Editing a minibinder against a Lactococcus acetyltransferase

The target was the N-acetyltransferase GCN5 from Lactococcus.

Target sequence: MCDKIKIRLLQLSDFEQIWLLWNSVPGVGLRQWDDSESGIAAFLKRNPTTCFVAEKSGSILGCMLSGNDGRRGFIYHATVRTDMHYHGIGKAMLTEVLRSLKIEGIKKVNLVCFIENDKAQEFWQSQGFSFRRDLTYMEKEI

Starting binder sequence: MSIFEAFAEEVESGKYKTAEELKKAVEEFKKKNGLKKSDRKAFRSVFASYFKKGKISREFAQAFLYLLEVLSQ

Predicted structure:
């Protein structure tokens, strides 16, 4: 009974495992400020219902952060362990993210991924995400 | 030097090239040293040391995730 994979809310006590998870796969753009334990604590305080992990018997197999600014949702750091062959883990986490964002009144969610990450792009397209080829990404340190 | 530190250095040396090799290495490490769930505390001490350095490889992260998993059972 406890060997099933379950999707549950991410808790700060998960930080050790999710930090290892993020470092264990290519394509996770970690930022020192945002992805420290205190940065994640602040994110969870602001977004208490929209961050999820996939867990089996205490082991974190996947992680998906999301939040919103009242206009759009955003997904960050969607990650599944490289040795897992479940194509359904990402979808299961996304289902919960979308459901929870909808409860927050959000009708559209955005994400970015590296252009060379073909497998992630294929996954997101399979889940109904569309490219915005008419936009460019811009950022500035403040 | 603890057995966890020695194992971490072995992984960082590039000895294991694939996830399958890393999984086997972790299972052998557990068997060879008779590791049990109670050993997670000592492992976490070594992890905390590497976390402070801010320099871990993908292989280190994979190996330690696998070790956490096998020590959870």
């Amino acid at each position: 009974m406890c060997d099933k994979i379950k999707i549950r809310l991410l808790q700060l006590s998960d930080f050790e495992q999710i930090w290892l998870l993020w470092n264990s796969v290519p394509g996770v753009g970690l930022r020192q400020w945002d992805d420290s334990e205190s940065g994640i604590a602040a994110f969870l305080k602001r977004n208490p219902t929209t961050c999820f992990v996939a867990e089996k018997s205490g082991s974190i197999l996947g992680c998906m952060l999301s939040g919103n600014d009242g206009r759009r949702g955003f997904i960050y750091h969607a990650t599944v362990r490289t040795d897992m062959h479940y194509h359904g883990i990402g979808k299961a986490m996304l289902t919960e993210v979308l459901r929870s964002l909808k409860i927050e009144g959000i009708k559209k969610v955005n994400l970015v991924c590296f252009i060379e990450n073909d497998k992630a792009q294929e996954f997101w397209q399979s889940q109904g995400f569309s490219f915005r080829r008419d936009l460019t990404y811009m950022e500035k340190e403040i | 030097m603890s057995i966890f530190e020695a194992f971490a250095e072995e992984v960082e040396s590039g000895k294991y090239k694939t996830a399958e090799e890393l999984k086997k290495a972790v299972e052998e490490f557990k068997k060879k040293n008779g590791l049990k769930k109670s050993d997670r505390k000592a492992f976490r001490s070594v992890f905390a040391s590497y976390f402070k350095k801010g320099k871990i490889s993908r292989e280190f992260a994979q190996a330690f995730l696998y070790l956490l998993e096998v020590l959870s059972q």

Nothing here was measured: the structures and the effects on binding are all computational predictions.

The first variant, Q62->E in the binder's helix 4, was predicted to leave binding about the same. Glutamate still lay against the target's S24 but lost glutamine's hydrogen bond to its backbone, so that bond seemed dispensable. The starting design remained the running best.

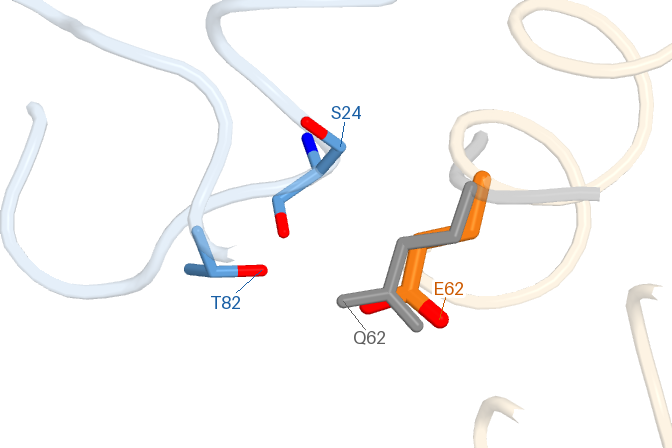
Q62->E near target S24 and T82, with the old side chain gray, the new one orange and target residues blue. The close-ups each come from a single predicted structure, whose polar contacts are dashed; the discussion ignores those that don't recur across predictions.

A61->V/E69->L, both in helix 4, was predicted to diminish binding sharply. A61 had nestled against the target's L20, N23 and S24, while E69 had touched its S59 and formed a salt bridge with its R81. The variant could not be placed reliably; crowding at 61 and loss of the charge pair were both plausible causes.

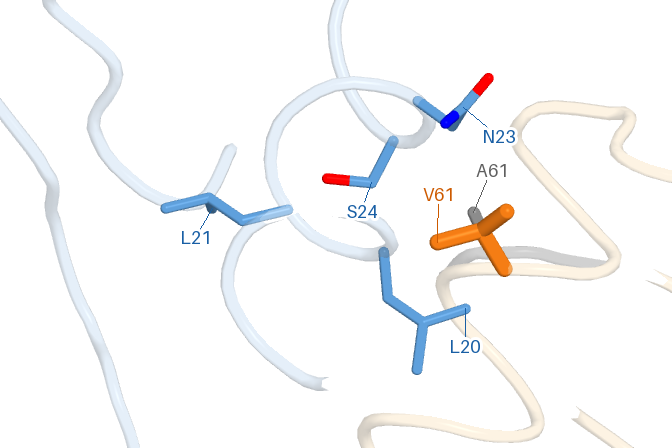
A61->V laid onto the earlier design's pose, with target L20, L21, N23 and S24.

With A61->V/E69->A, predicted binding again fell steeply, and no dependable complex emerged. A small residue at 69 therefore offered no rescue, but both variants combined the branched valine with loss of the glutamate, leaving the cause unresolved.

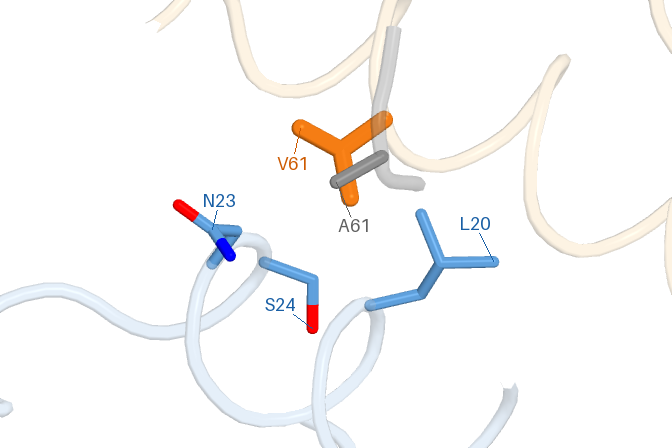
A61->V with target L20, N23 and S24.

F51->R, in helix 3, made little difference to predicted binding and was not kept. Arginine lay against the target's F15 and W19 as phenylalanine had, its long chain and flat guanidinium apparently standing in for the ring.

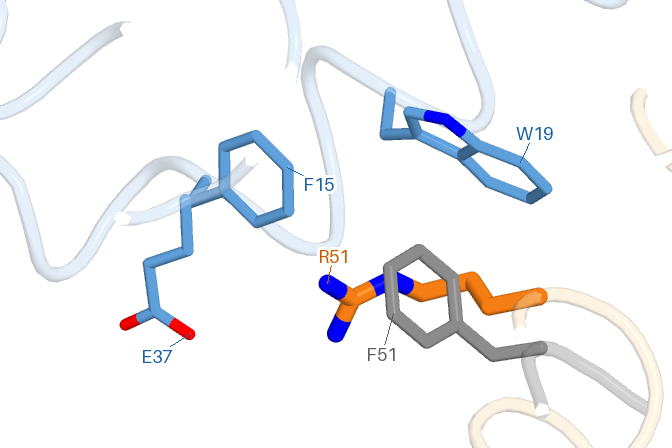
F51->R with target F15, W19 and E37.

S72->Q, at the end of helix 4, was also predicted to be roughly neutral. Serine had only grazed the target's S57 and S59, whereas glutamine reached the backbone of G58 and S59 and hydrogen-bonded there. Meanwhile the binder's I56 lost contact with target W19. The starting design stayed in place.

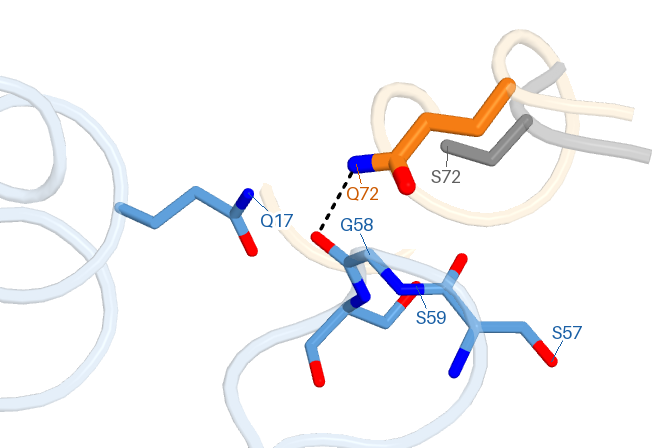
S72->Q with target Q17, S57, G58 and S59.

L65->W, in helix 4, was predicted to diminish binding severely. Leucine had fitted among the target's L20, L21 and R81. With tryptophan there was no trustworthy arrangement to inspect, but the indole was probably too bulky for that space.

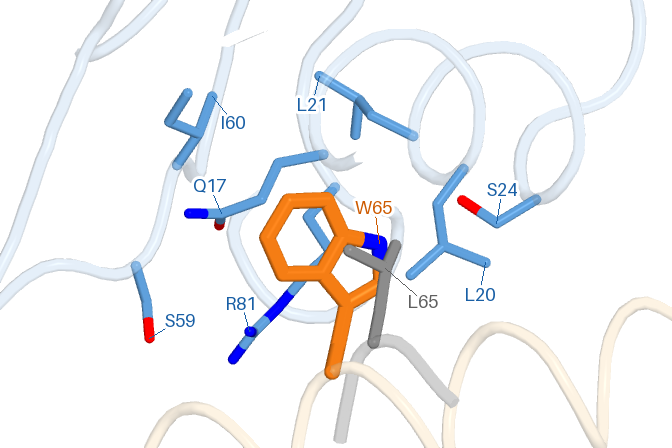
L65->W with target Q17, L20, L21, S24, S59, I60 and R81.

R44->Y/A61->M brought another large predicted loss. In helix 3, R44 had formed a salt bridge with the target's E16, which tyrosine cannot do, and methionine needed far more room than A61 beside the target's helix. The binder had no convincing placement, and either edit could have been responsible.

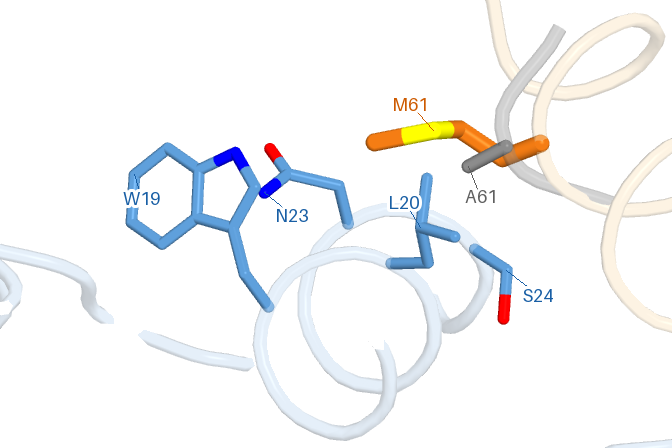
A61->M with target W19, L20, N23 and S24.

For F47->I, in helix 3, predicted binding was essentially unchanged, and the edit was set aside. Phenylalanine had spanned the target's E16, W19 and L20, while isoleucine touched only L20. An aliphatic contact with that leucine appeared to suffice.

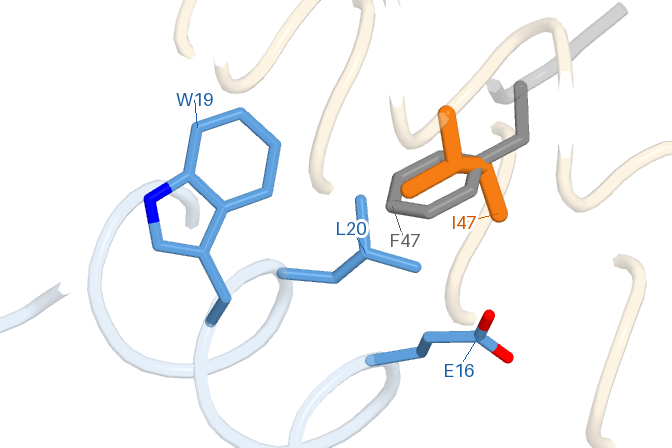
F47->I with target E16, W19 and L20.

F47->L/A48->R, both in helix 3, was predicted to boost binding and became the running best. Leucine likewise kept only the contact with target L20. A48 had made no lasting contact, but arginine formed salt bridges with the target's E16 and E37, and the binder's F51 now touched E16 too. Matching those acidic residues was a likely source of the gain, though neither edit was tested alone.

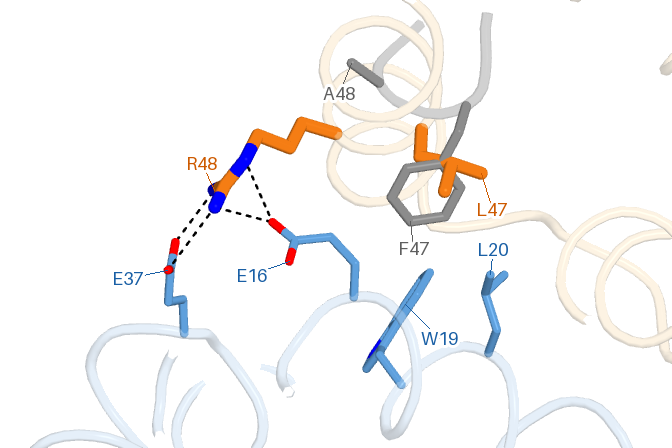
F47->L/A48->R with target E16, W19, L20 and E37.

Next came R44->K/R48->V, which was predicted to diminish binding and was dropped. Lysine kept the charge at 44 but only brushed the target's E16, and valine at 48 made no sustained contact. Both arginines' salt bridges were gone, suggesting that this acidic patch favored long, basic partners.

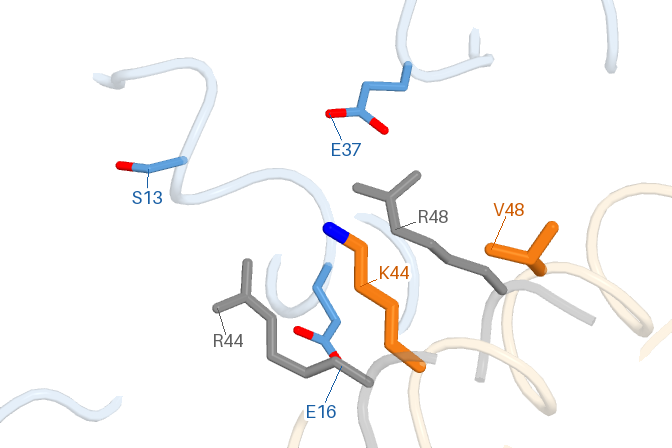
R44->K/R48->V with target S13, E16 and E37.

F51->R/Q62->L gave a predicted boost in binding and took over as the running best. R51 kept the contacts with target F15 and W19, left E16, and replaced R48 as the partner of target E37. L62 rested against target S24 without the backbone hydrogen bond, and the binder's E69 gained a hydrogen bond to target S59. F51->R alone had been neutral before R48 was present, so the gain could have come from the leucine or from the combination.

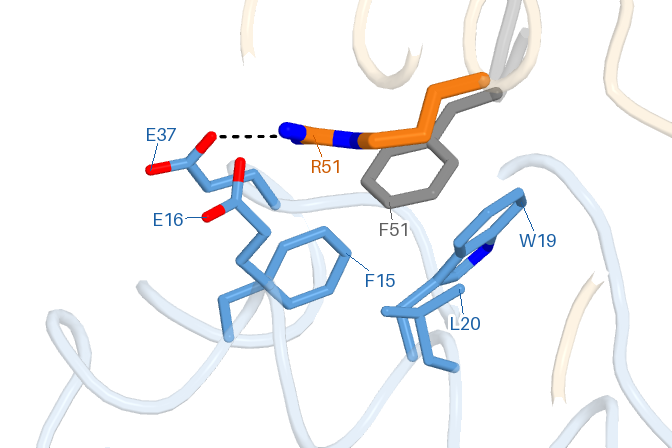
F51->R with target F15, E16, W19, L20 and E37.

Y50->F/A61->E was predicted to diminish binding drastically, and the binder could not be positioned with confidence. Y50, in helix 3, had no persistent target contact, which cast suspicion on the larger, charged residue at 61, next to target L20. Every enlargement of A61 had fared badly, although always alongside another edit.

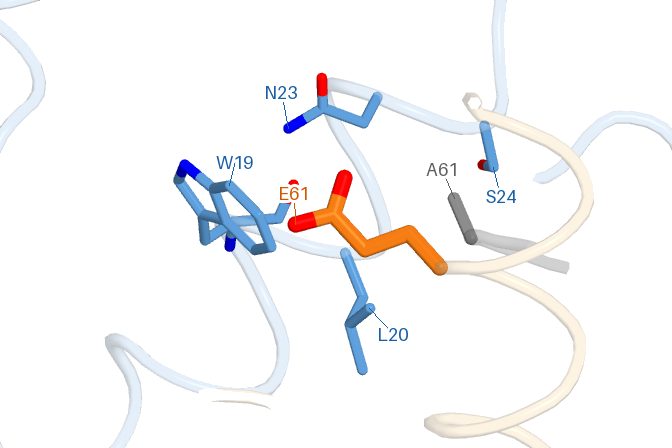
A61->E laid onto the earlier design's pose, with target W19, L20, N23 and S24.

R58->Q, early in helix 4, left predicted binding about level and was not adopted. Arginine had touched the target's S24; glutamine touched S24 and P26, while the binder's R51 lost its salt bridge to target E37. This uncharged stretch of the target seemed not to need a positive partner.

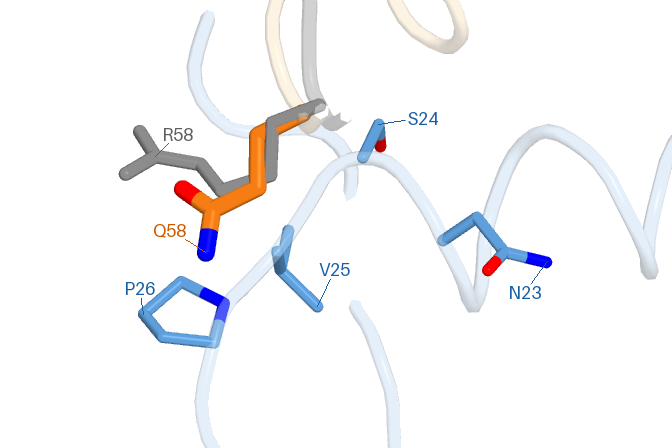
R58->Q with target N23, S24, V25 and P26.

S13->A, in the binder's helix 1, had no appreciable predicted effect on binding. Neither residue engaged the target, and the running best stood.

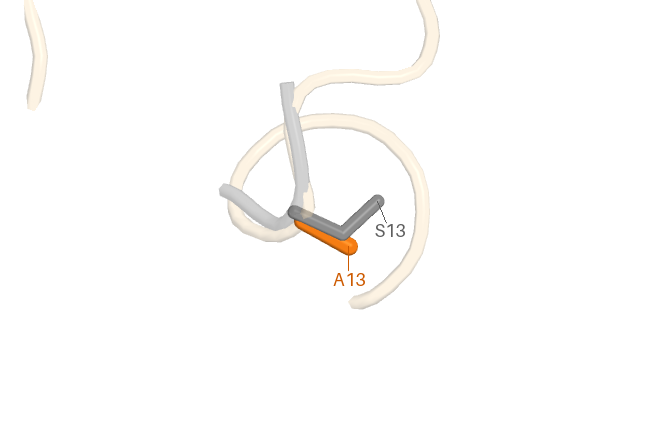
S13->A, with no target residue near enough to be drawn.

E69->Q was predicted to boost binding and was carried forward. Glutamate had hydrogen-bonded to the target's S59 and formed a salt bridge with its R81. Glutamine still touched S59 but hydrogen-bonded to target Q17, R81 and the backbone of I60. An amide can donate as well as accept hydrogen bonds, which probably suited this site better than a carboxylate. The binder's L65 also reached target Q17 and its Y66 hydrogen-bonded to target D83, while R51 let go of target F15 and E37. The salt bridge at 69 was thus dispensable, making its loss alone a weaker explanation for the A61->V variants.

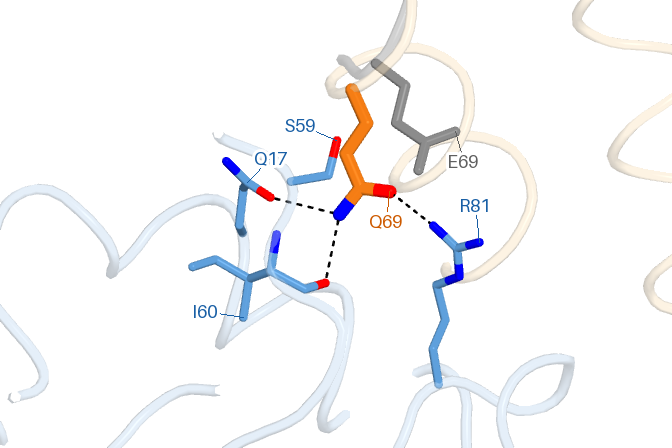
E69->Q with target Q17, S59, I60 and R81.

With R58->Q/S72->N, the prediction was a further boost in binding, and this became the running best. Q58 touched the target's S24, V25 and P26, just as arginine had in the preceding design. N72 skimmed target Q17, where serine had made no regular contact. These contacts did not explain the gain, and R58->Q alone had been neutral in an earlier background.

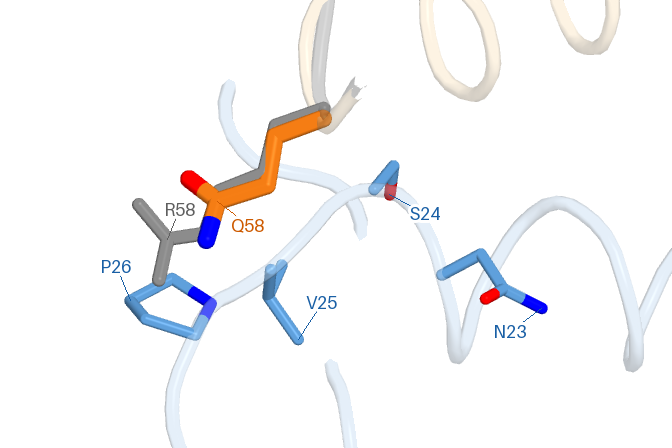
R58->Q with target N23, S24, V25 and P26.

L65->I was predicted to diminish binding greatly and was discarded. Leucine had contacted the target's Q17, L20, L21 and R81; isoleucine retained only L20. In helix 2, the binder's A19 lost target T82 and its K23 lost a salt bridge to target D83, although R51 regained target F15 and E37. Together with the tryptophan result, this suggested that shape mattered at 65 as well as hydrophobicity, since isoleucine is leucine's size but branches nearer the backbone.

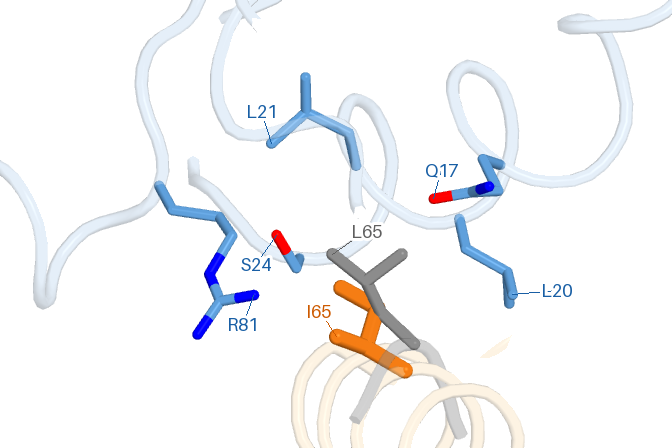
L65->I with target Q17, L20, L21, S24 and R81.

R51->W/F64->L lowered predicted binding. Tryptophan contacted the target's F15, E16 and W19, where arginine had touched only W19, and leucine at 64, in helix 4, kept phenylalanine's contact with target L20. The binder's Y50 gained target W19 while its A19 lost target T82. Broader contact did not help, and the loss could not be assigned to either edit.

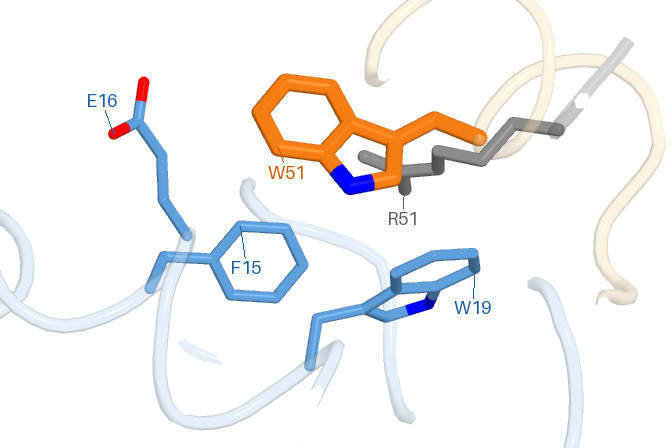
R51->W with target F15, E16 and W19.

The best design overall was therefore the one reached with R58->Q/S72->N. It carried F47->L/A48->R/F51->R/R58->Q/Q62->L/E69->Q/S72->N, had a confidently modelled interface, and was predicted to bind far better than the start.

Final binder sequence: MSIFEAFAEEVESGKYKTAEELKKAVEEFKKKNGLKKSDRKAFRSVLRSYRKKGKISQEFALAFLYLLQVLNQ

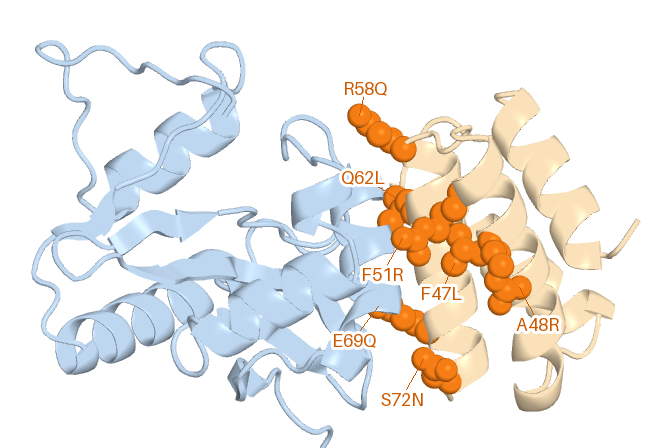
The final complex, with the target pale blue, the binder pale orange and side chains that differ from the start as orange spheres.

The predictions favored a close hydrophobic fit around the target's L20, supplied by binder L47, F64 and especially L65, where both tryptophan and isoleucine were very costly. They favored keeping alanine at 61, against target N23 and S24, though larger residues were only tried in pairs of edits. At 69 they preferred glutamine, hydrogen-bonding to target Q17, I60 and R81. Target D83 was met by binder K23 and Y66, neither of which was varied.

Near the target's acidic E16, the predictions favored retaining arginines at binder positions 44 and 48, although only R44 held its salt bridge in the final model. Target W19 accepted either phenylalanine or arginine at 51, and positions 58, 62 and 72 tolerated several side chains. The things to avoid, by these predictions, were bulk at 61, a changed shape at 65, and losing the arginines at 44 and 48 together.